# A nanobody against a bacterial heavy metal-binding domain

The surface covered by this nanobody was a largely hydrophobic stretch of helix, the edge of a neighbouring strand and a charged segment near the N-terminus. It belonged to a bacterial heavy metal-binding domain-containing protein, of which the sequence here may be a single domain. Every structure and binding effect described below was inferred by computation, and none was measured.

The target: MTSNSLLDREIIGALGNVTGISATAASTDKGFRKAEQEALADIMRQGIQMGANAIVDLKMTTGSYEQQGSQWMVSKVVYYGTAVKV

The starting nanobody: QVQLVESGGGPVEAGGSLRLSCAASGRTSSIFQLAWFRQAPGKEREFLSVLMWKGDGSSIADSVKGRFTMSRDPAKITVYLQMNGLKPEDTAVYYCAAGRPLLLYLSERPEDYDDWGQGTQVTVSS

Modelled complex:
Amino acid sequence: MTSNSLLDREIIGALGNVTGISATAASTDKGFRKAEQEALADIMRQGIQMGANAIVDLKMTTGSYEQQGSQWMVSKVVYYGTAVKV
Amino acid sequence: QVQLVESGGGPVEAGGSLRLSCAASGRTSSIFQLAWFRQAPGKEREFLSVLMWKGDGSSIADSVKGRFTMSRDPAKITVYLQMNGLKPEDTAVYYCAAGRPLLLYLSERPEDYDDWGQGTQVTVSS
């Protein structure tokens, strides 16, 4: 069992890749923190919808883009991982 | 990591009540469940109650059902254990614990909890 697996539990089923994406497109540090929390809550909901009882190999990334009609860049937060049953 | 701080313990006479609090801070975004455990001298940690932080699920141990109630304050990351009808056998250190990140089922097993408070002593006299 690798260090990214659950302690003393084995994965009995891999259900697939899962992502969570923030609703907030952030342009400030406070907005980014809100977006991170949204993305984490979203990946948890998506995992539950897939029938998972755990998510492993969790990683975070961001997607940045220019807001339409603005000179400011905004970012969404994306969490991704593997939805599993243990 | 999640930091957990329990409070509200102390001496109490048999039949009395106490309300314990547990405040969570740090990386709280991954909290799915928060639980209360207790450990009496010379005994293993005993599960008392757990609730989903993001959802409606909860569970309570049969040994305290009807006397203990777990609740939360949605305005801050704080959970409570209301303890009524206290007995000398309730004397223990009471611990708050946060489940492993992204463990999406309620668990009564201490092994499924990565972050623990330092505990608060409850002493019930006759």

Residues are numbered sequentially along each chain, without an antibody numbering scheme. At the start, the binder's CDR1 lay against the target helix at Gln37, Leu40, Met44 and Ile48. Its CDR3 ran along the strand at Asn53 to Ile55 and reached Leu6 to Arg9 near the N-terminus. In each round, a script edited the best design so far, which we will call the incumbent.

## 1. S29R and P101R

We began with S29R in CDR1 and P101R in CDR3, and predicted affinity rose sharply. The binder's Ser29 had rested on the target's Gln37, whereas Arg29 found no lasting partner. Position 101 went the other way: the proline had made no steady contact, and the arginine packed against the target's Leu6.

The pose shifted too. The binder's Phe32 and Lys54 picked up the target's Leu40, and its Leu104 reached Gly47. Meanwhile, its Tyr105 left the target's Arg9, and its Arg109 lost a salt bridge to Asp8. Removing a proline may have let CDR3 settle differently, but this round could not separate the edits. Both were carried forward.

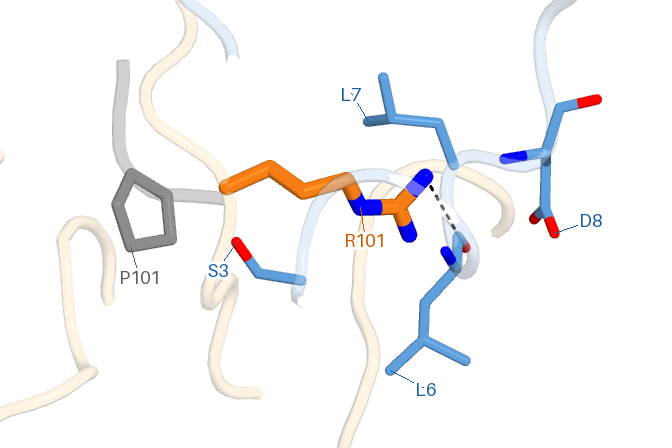
P101R beside the target's Ser3, Leu6, Leu7 and Asp8, with the old side chain gray, the new one orange and target residues blue. Dashes in these pictures mark polar contacts in a single prediction; the text goes by what most predictions agree on, which may be fewer bonds.

## 2. L103V and D114Y

With L103V and D114Y, both in CDR3, the design was predicted to bind far worse, and the incumbent stayed. The binder's Leu103 had only grazed the target's Met44, Asn53 and Ala54, and its Asp114 had no regular partner. Yet the variant could not be placed reliably on the target. The old contacts do not explain this, though either residue may have supported the loop's shape.

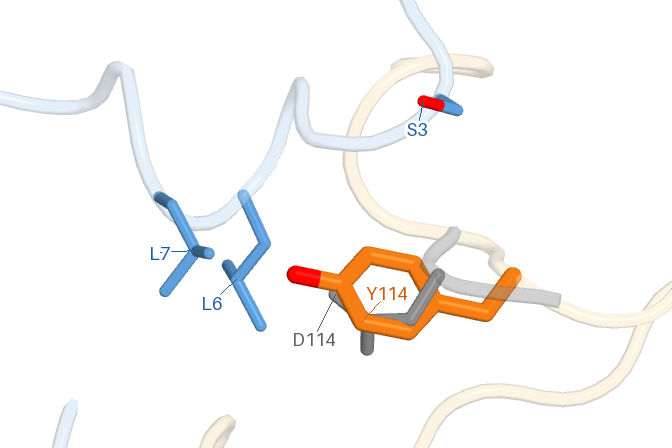
D114Y, shown with the target's Ser3, Leu6 and Leu7.

## 3. L102W and L104V

The CDR3 pair L102W and L104V had a strongly negative predicted effect and was discarded. The binder's Leu102 had packed on the target's Met44, Ile55 and Leu58, with a backbone hydrogen bond to Ile55. Its Leu104 had sat between the helix, at Met44, Gly47 and Ile48, and the stretch from Ala52 to Ile55, with a backbone hydrogen bond to Asn53.

The leucines thus covered a hydrophobic surface while their main chain paired with the strand edge. After the edits, no convincing pose remained. Tryptophan may have been too bulky, valine too short, or both.

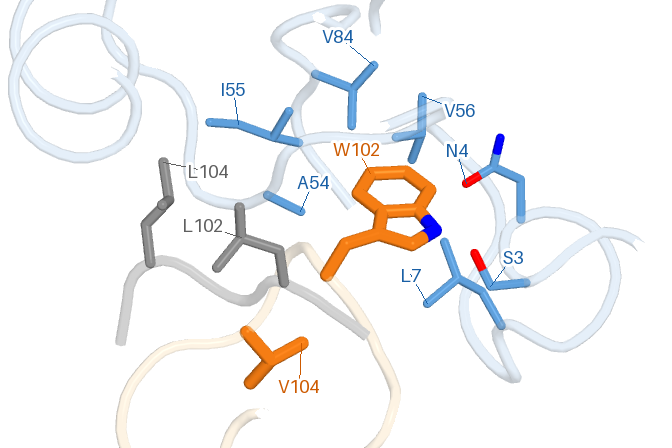
L102W and L104V, with the variant laid onto the earlier design's pose, near target residues including Leu7, Ala54, Ile55 and Val56.

## 4. R100Q and R109L

Predicted affinity was essentially unchanged by R100Q and R109L, also in CDR3, so the incumbent was retained. Neither arginine nor glutamine at binder position 100 held a steady contact. The binder's Arg109 had packed against the target's Arg9, putting like charges close together, while Leu109 only brushed it. Relief from repulsion may have offset the lost packing, or this edge of the interface may simply have mattered little.

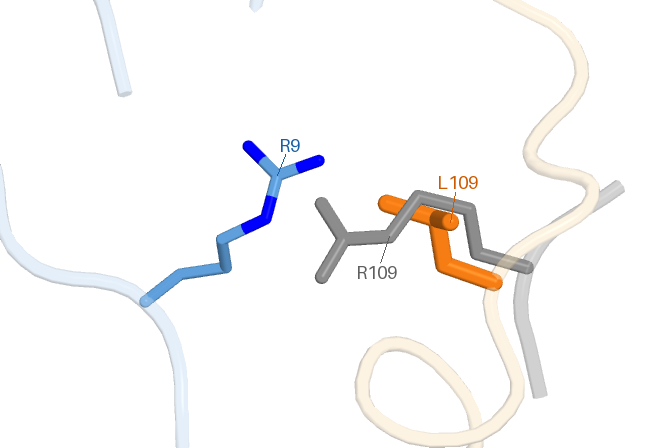
R109L next to the target's Arg9.

## 5. R29H and R101G

R29H in CDR1 and R101G in CDR3 made the nanobody much less likely to bind, by the model, and neither was kept. Binder position 29 had no stable contact before or after. At 101, arginine had packed on the target's Leu6, which glycine hardly reached. Glycine has no side chain to pack and also loosens a backbone, so it was the likelier cause, although it was not tested alone.

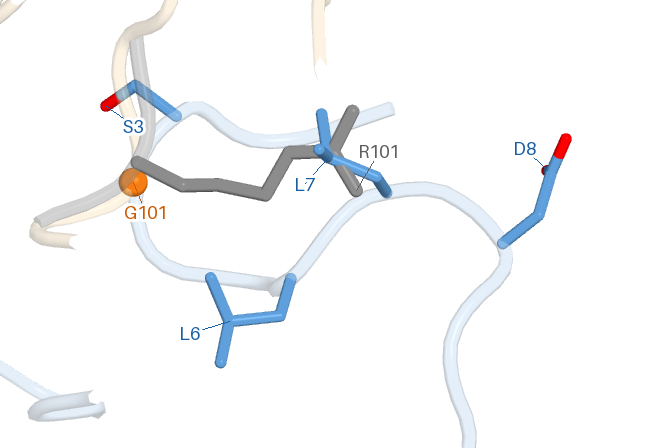
R101G with the target's Ser3, Leu6, Leu7 and Asp8.

## 6. L102Y and Y105A

Next came L102Y and Y105A in CDR3, for which predicted affinity was far lower. The binder's Leu102 had lain against the target's Met44, Ile55 and Leu58, and its Tyr105 against Asn53. The variant had no dependable pose in which to read new contacts. A rigid ring with a polar tip may have fitted the leucine's site poorly, and alanine would have offered Asn53 little surface. The incumbent stood.

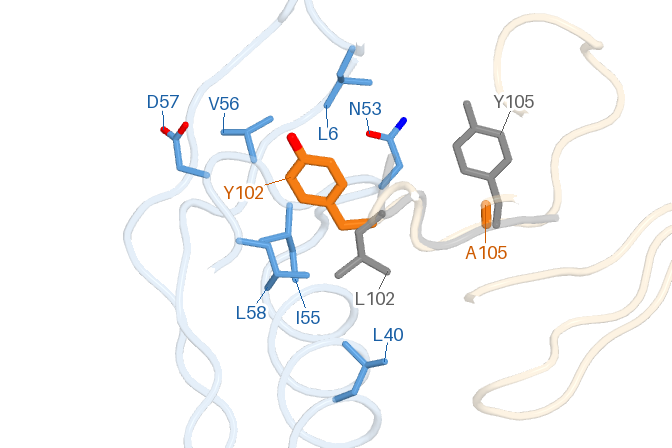
L102Y and Y105A among target residues including Leu40, Asn53, Ile55 and Leu58.

## 7. M52F and G55V

In CDR2, M52F and G55V together had a positive predicted effect. The binder's Met52 had only skimmed the target's Met44, whereas Phe52 packed against it. Gly55 had made no steady contact, but Val55 lay on the target's Leu40, Ala41 and Met44.

Those residues occupy successive turns on one nonpolar face of the helix. Covering them with a ring and a branched hydrocarbon plausibly shielded more of that face from water. We cannot divide the credit, and both edits entered the new incumbent.

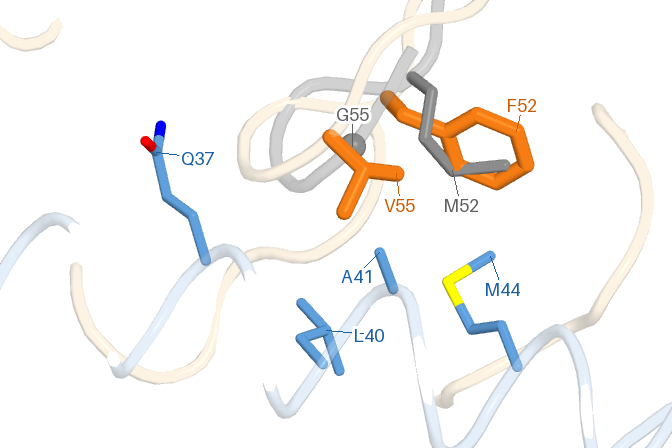
M52F and G55V beside the target's Gln37, Leu40, Ala41 and Met44.

## 8. L104V and D112W

Predicted affinity fell steeply with L104V and D112W in CDR3, and the incumbent remained. The binder's Leu104 had filled the site between the target's helix and strand, and its Asp112 had formed a salt bridge with the target's Arg9. The variant yielded no trustworthy pose.

Valine at 104 had now accompanied a large loss twice, suggesting that a shorter side chain, branched close to the backbone, suited this site poorly. The loss of the aspartate's charge may also have contributed.

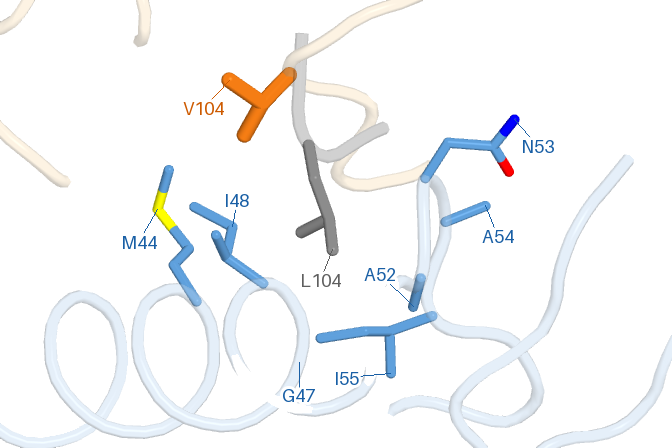
L104V with the target's Met44, Gly47, Ile48 and Ala52 through Ile55.

## 9. R27Y and L102P

The variant with R27Y in CDR1 and L102P in CDR3 was predicted to bind worse and was dropped. Binder position 27 made no steady contact as either residue. Pro102 kept the backbone hydrogen bond to the target's Ile55, presumably through its carbonyl, but lost the leucine's packing on Leu40, Met44, Ile55 and Leu58. The binder's Arg101 gained a salt bridge to the target's Asp8. Apparently, these polar contacts could not make up for the missing hydrophobic ones.

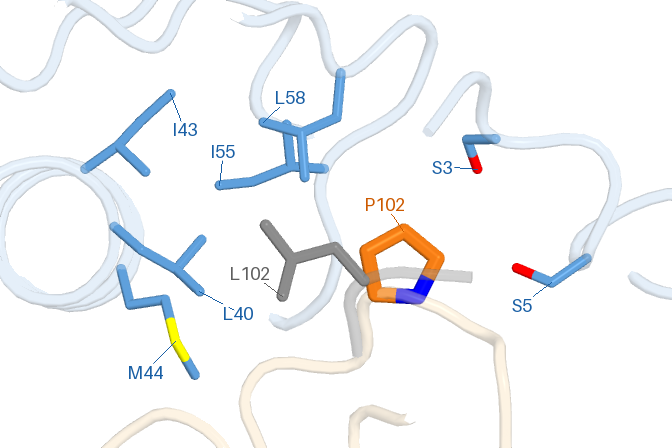
L102P near target residues including Leu40, Met44, Ile55 and Leu58.

## 10. Q33E

The single CDR1 edit Q33E made the design more likely to bind, by the model, and it joined the incumbent. Neither the binder's Gln33 nor Glu33 touched the target consistently, so contacts do not account for the gain. The added negative charge might have steadied the binder's own loops, but that is conjecture.

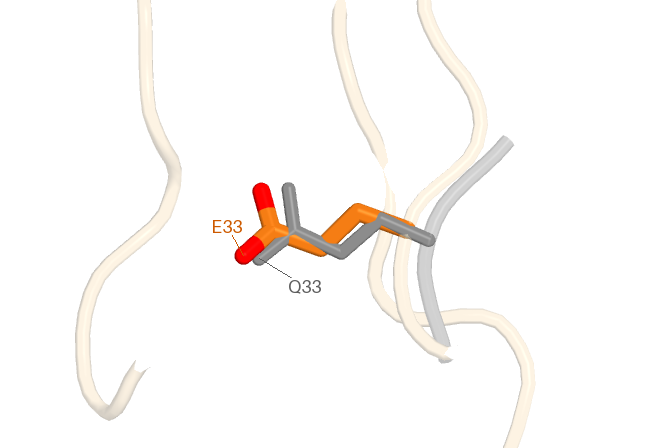
Q33E, with no target residue close enough to be drawn.

## 11. R29S

R29S restored the original CDR1 serine, and predicted affinity stayed level, leaving Arg29 in the incumbent. Neither side chain had a lasting target contact. The arginine was evidently dispensable in this background, which points to P101R as the likelier source of the predicted gain in round 1.

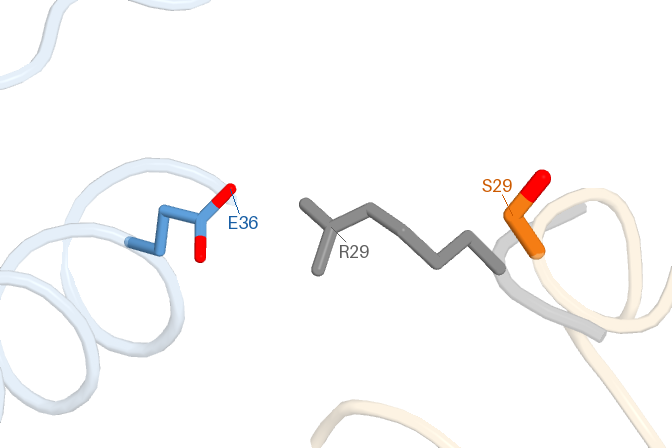
R29S near the target's Glu36.

## 12. K54Y and L104G

For K54Y in CDR2 with L104G in CDR3, the predicted effect was heavily negative, and the pair was rejected. The binder's Lys54 had packed on the target's Leu40, and its Leu104 had spanned the site from Met44 to Ile55. No credible pose emerged afterwards. Glycine would leave that site empty and loosen the backbone facing the target's Asn53. That reading fits the valine rounds, although the tyrosine could share the blame.

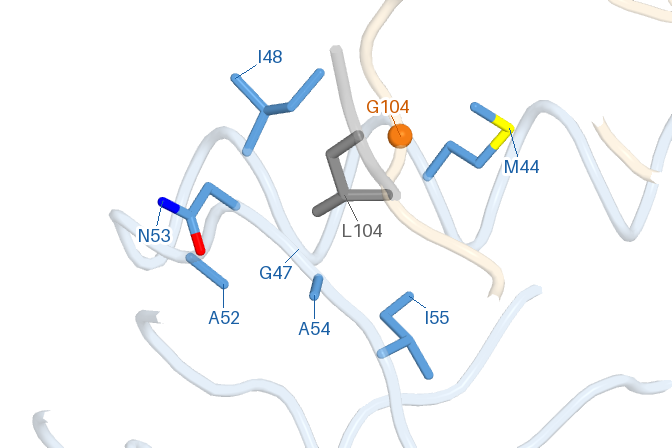
L104G, with the variant laid onto the earlier design's pose, beside the target's Met44, Gly47, Ile48 and Ala52 through Ile55.

## 13. R29Y

With R29Y in CDR1, the nanobody was predicted to bind about as well as the incumbent, which kept its place. Tyrosine, like arginine, formed no persistent contact with the target. Small polar, long charged and aromatic side chains had now given similar results, as one would expect of a position outside the interface.

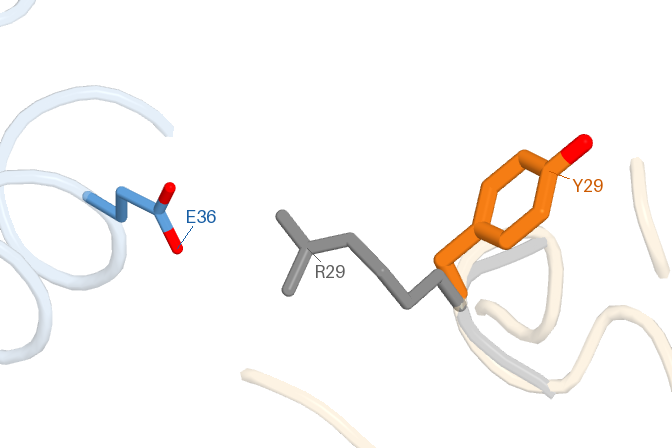
R29Y near the target's Glu36.

## 14. K54R

The predicted effect of K54R in CDR2 was neutral, so lysine was retained. The binder's Arg54 preserved the packing on the target's Leu40 and added a salt bridge to Glu36 and a hydrogen bond to Tyr79. Why did these bring no gain? Exposed polar groups must give up water to pair, and a long side chain loses freedom in doing so. Those costs may have cancelled the benefit.

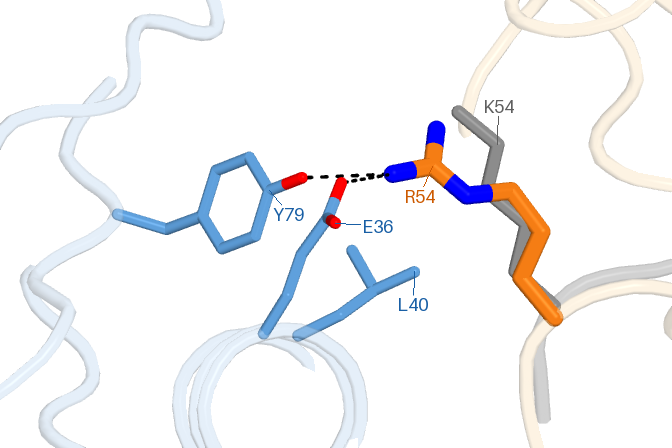
K54R with the target's Glu36, Leu40 and Tyr79.

## 15. R101H and Y105F

R101H and Y105F in CDR3 gave a much lower predicted affinity and were not adopted. The binder's Arg101 had by now been packing on the target's Leu7, whereas His101 only grazed Ser3 and Ser5. Tyr105 had rested on the target's Asn53, but Phe105 packed on Met44, Ile48 and Ala52 through Ile55, with a backbone hydrogen bond to Asn53.

That was largely the site the binder's Leu104 had occupied, and the pose was different, suggesting that the loop had slipped along the strand. Either edit could have prompted the move, and a better-packed phenylalanine did not make a better predicted complex.

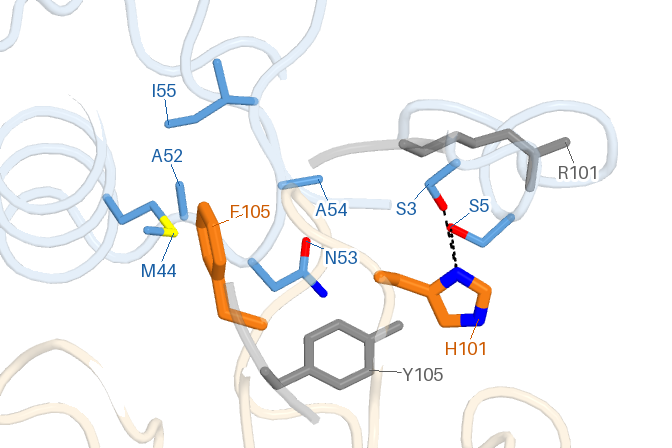
R101H and Y105F with target residues including Ser3, Ser5, Met44, Asn53 and Ile55.

## 16. Y105P

Y105P alone, in CDR3, caused a large fall in predicted affinity, and the incumbent held. The binder's Tyr105 had packed only on the target's Asn53, yet the proline variant had no reliable pose. Proline removed the ring and constrained the backbone right beside the binder's Leu104. Together with the alanine and phenylalanine variants, this suggests that the tyrosine helped position the loop, though only here was its replacement tested alone.

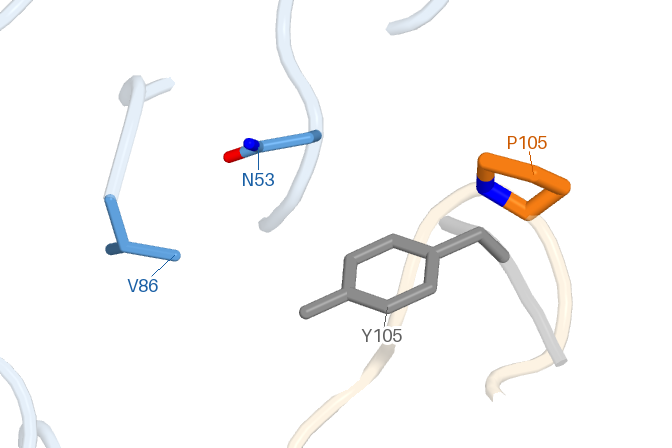
Y105P beside the target's Asn53 and Val86.

## The resulting design and what the target favored

The best design overall was the incumbent from round 10, carrying S29R, Q33E, M52F, G55V and P101R. It was predicted to bind far better than the starting nanobody, although its modelled interface was only moderately certain.

Its sequence: QVQLVESGGGPVEAGGSLRLSCAASGRTRSIFELAWFRQAPGKEREFLSVLFWKVDGSSIADSVKGRFTMSRDPAKITVYLQMNGLKPEDTAVYYCAAGRRLLLYLSERPEDYDDWGQGTQVTVSS

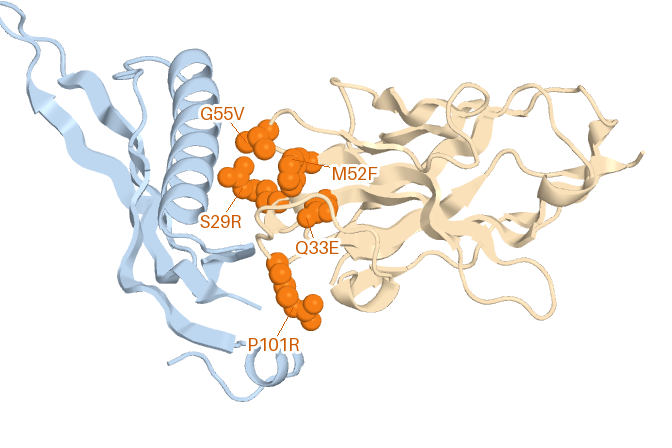
The whole final complex, with the target pale blue, the binder pale orange and side chains that differ from the start as orange spheres.

The predictions favored a hydrophobic grip centred on the target's Met44. The binder's Leu102 and Leu104 carried that grip, packing between helix and strand while their backbones hydrogen-bonded to the target's Ile55 and Asn53. Every variant that replaced either leucine fared worse, though each also carried a second edit. On either side, the preferred binder residues were a long arginine at 101, against the target's Leu6 or Leu7, and tyrosine at 105, against Asn53.

Over the helix, the predictions favored nonpolar cover from the binder's Phe52 and Val55, with its Phe32 on the target's Leu40 and Leu58. Lysine and arginine served equally at binder position 54, position 29 was tolerant, and glutamate was preferred at 33 for reasons the contacts did not reveal.

The predictions argued against shrinking or enlarging the central leucines, and against glycine or proline in the stretch of CDR3 that met the target. Extra polar contacts at the rim brought no evident benefit, so the approach they favored was to preserve CDR3's fit along the strand and add hydrophobic packing on the helix beside it.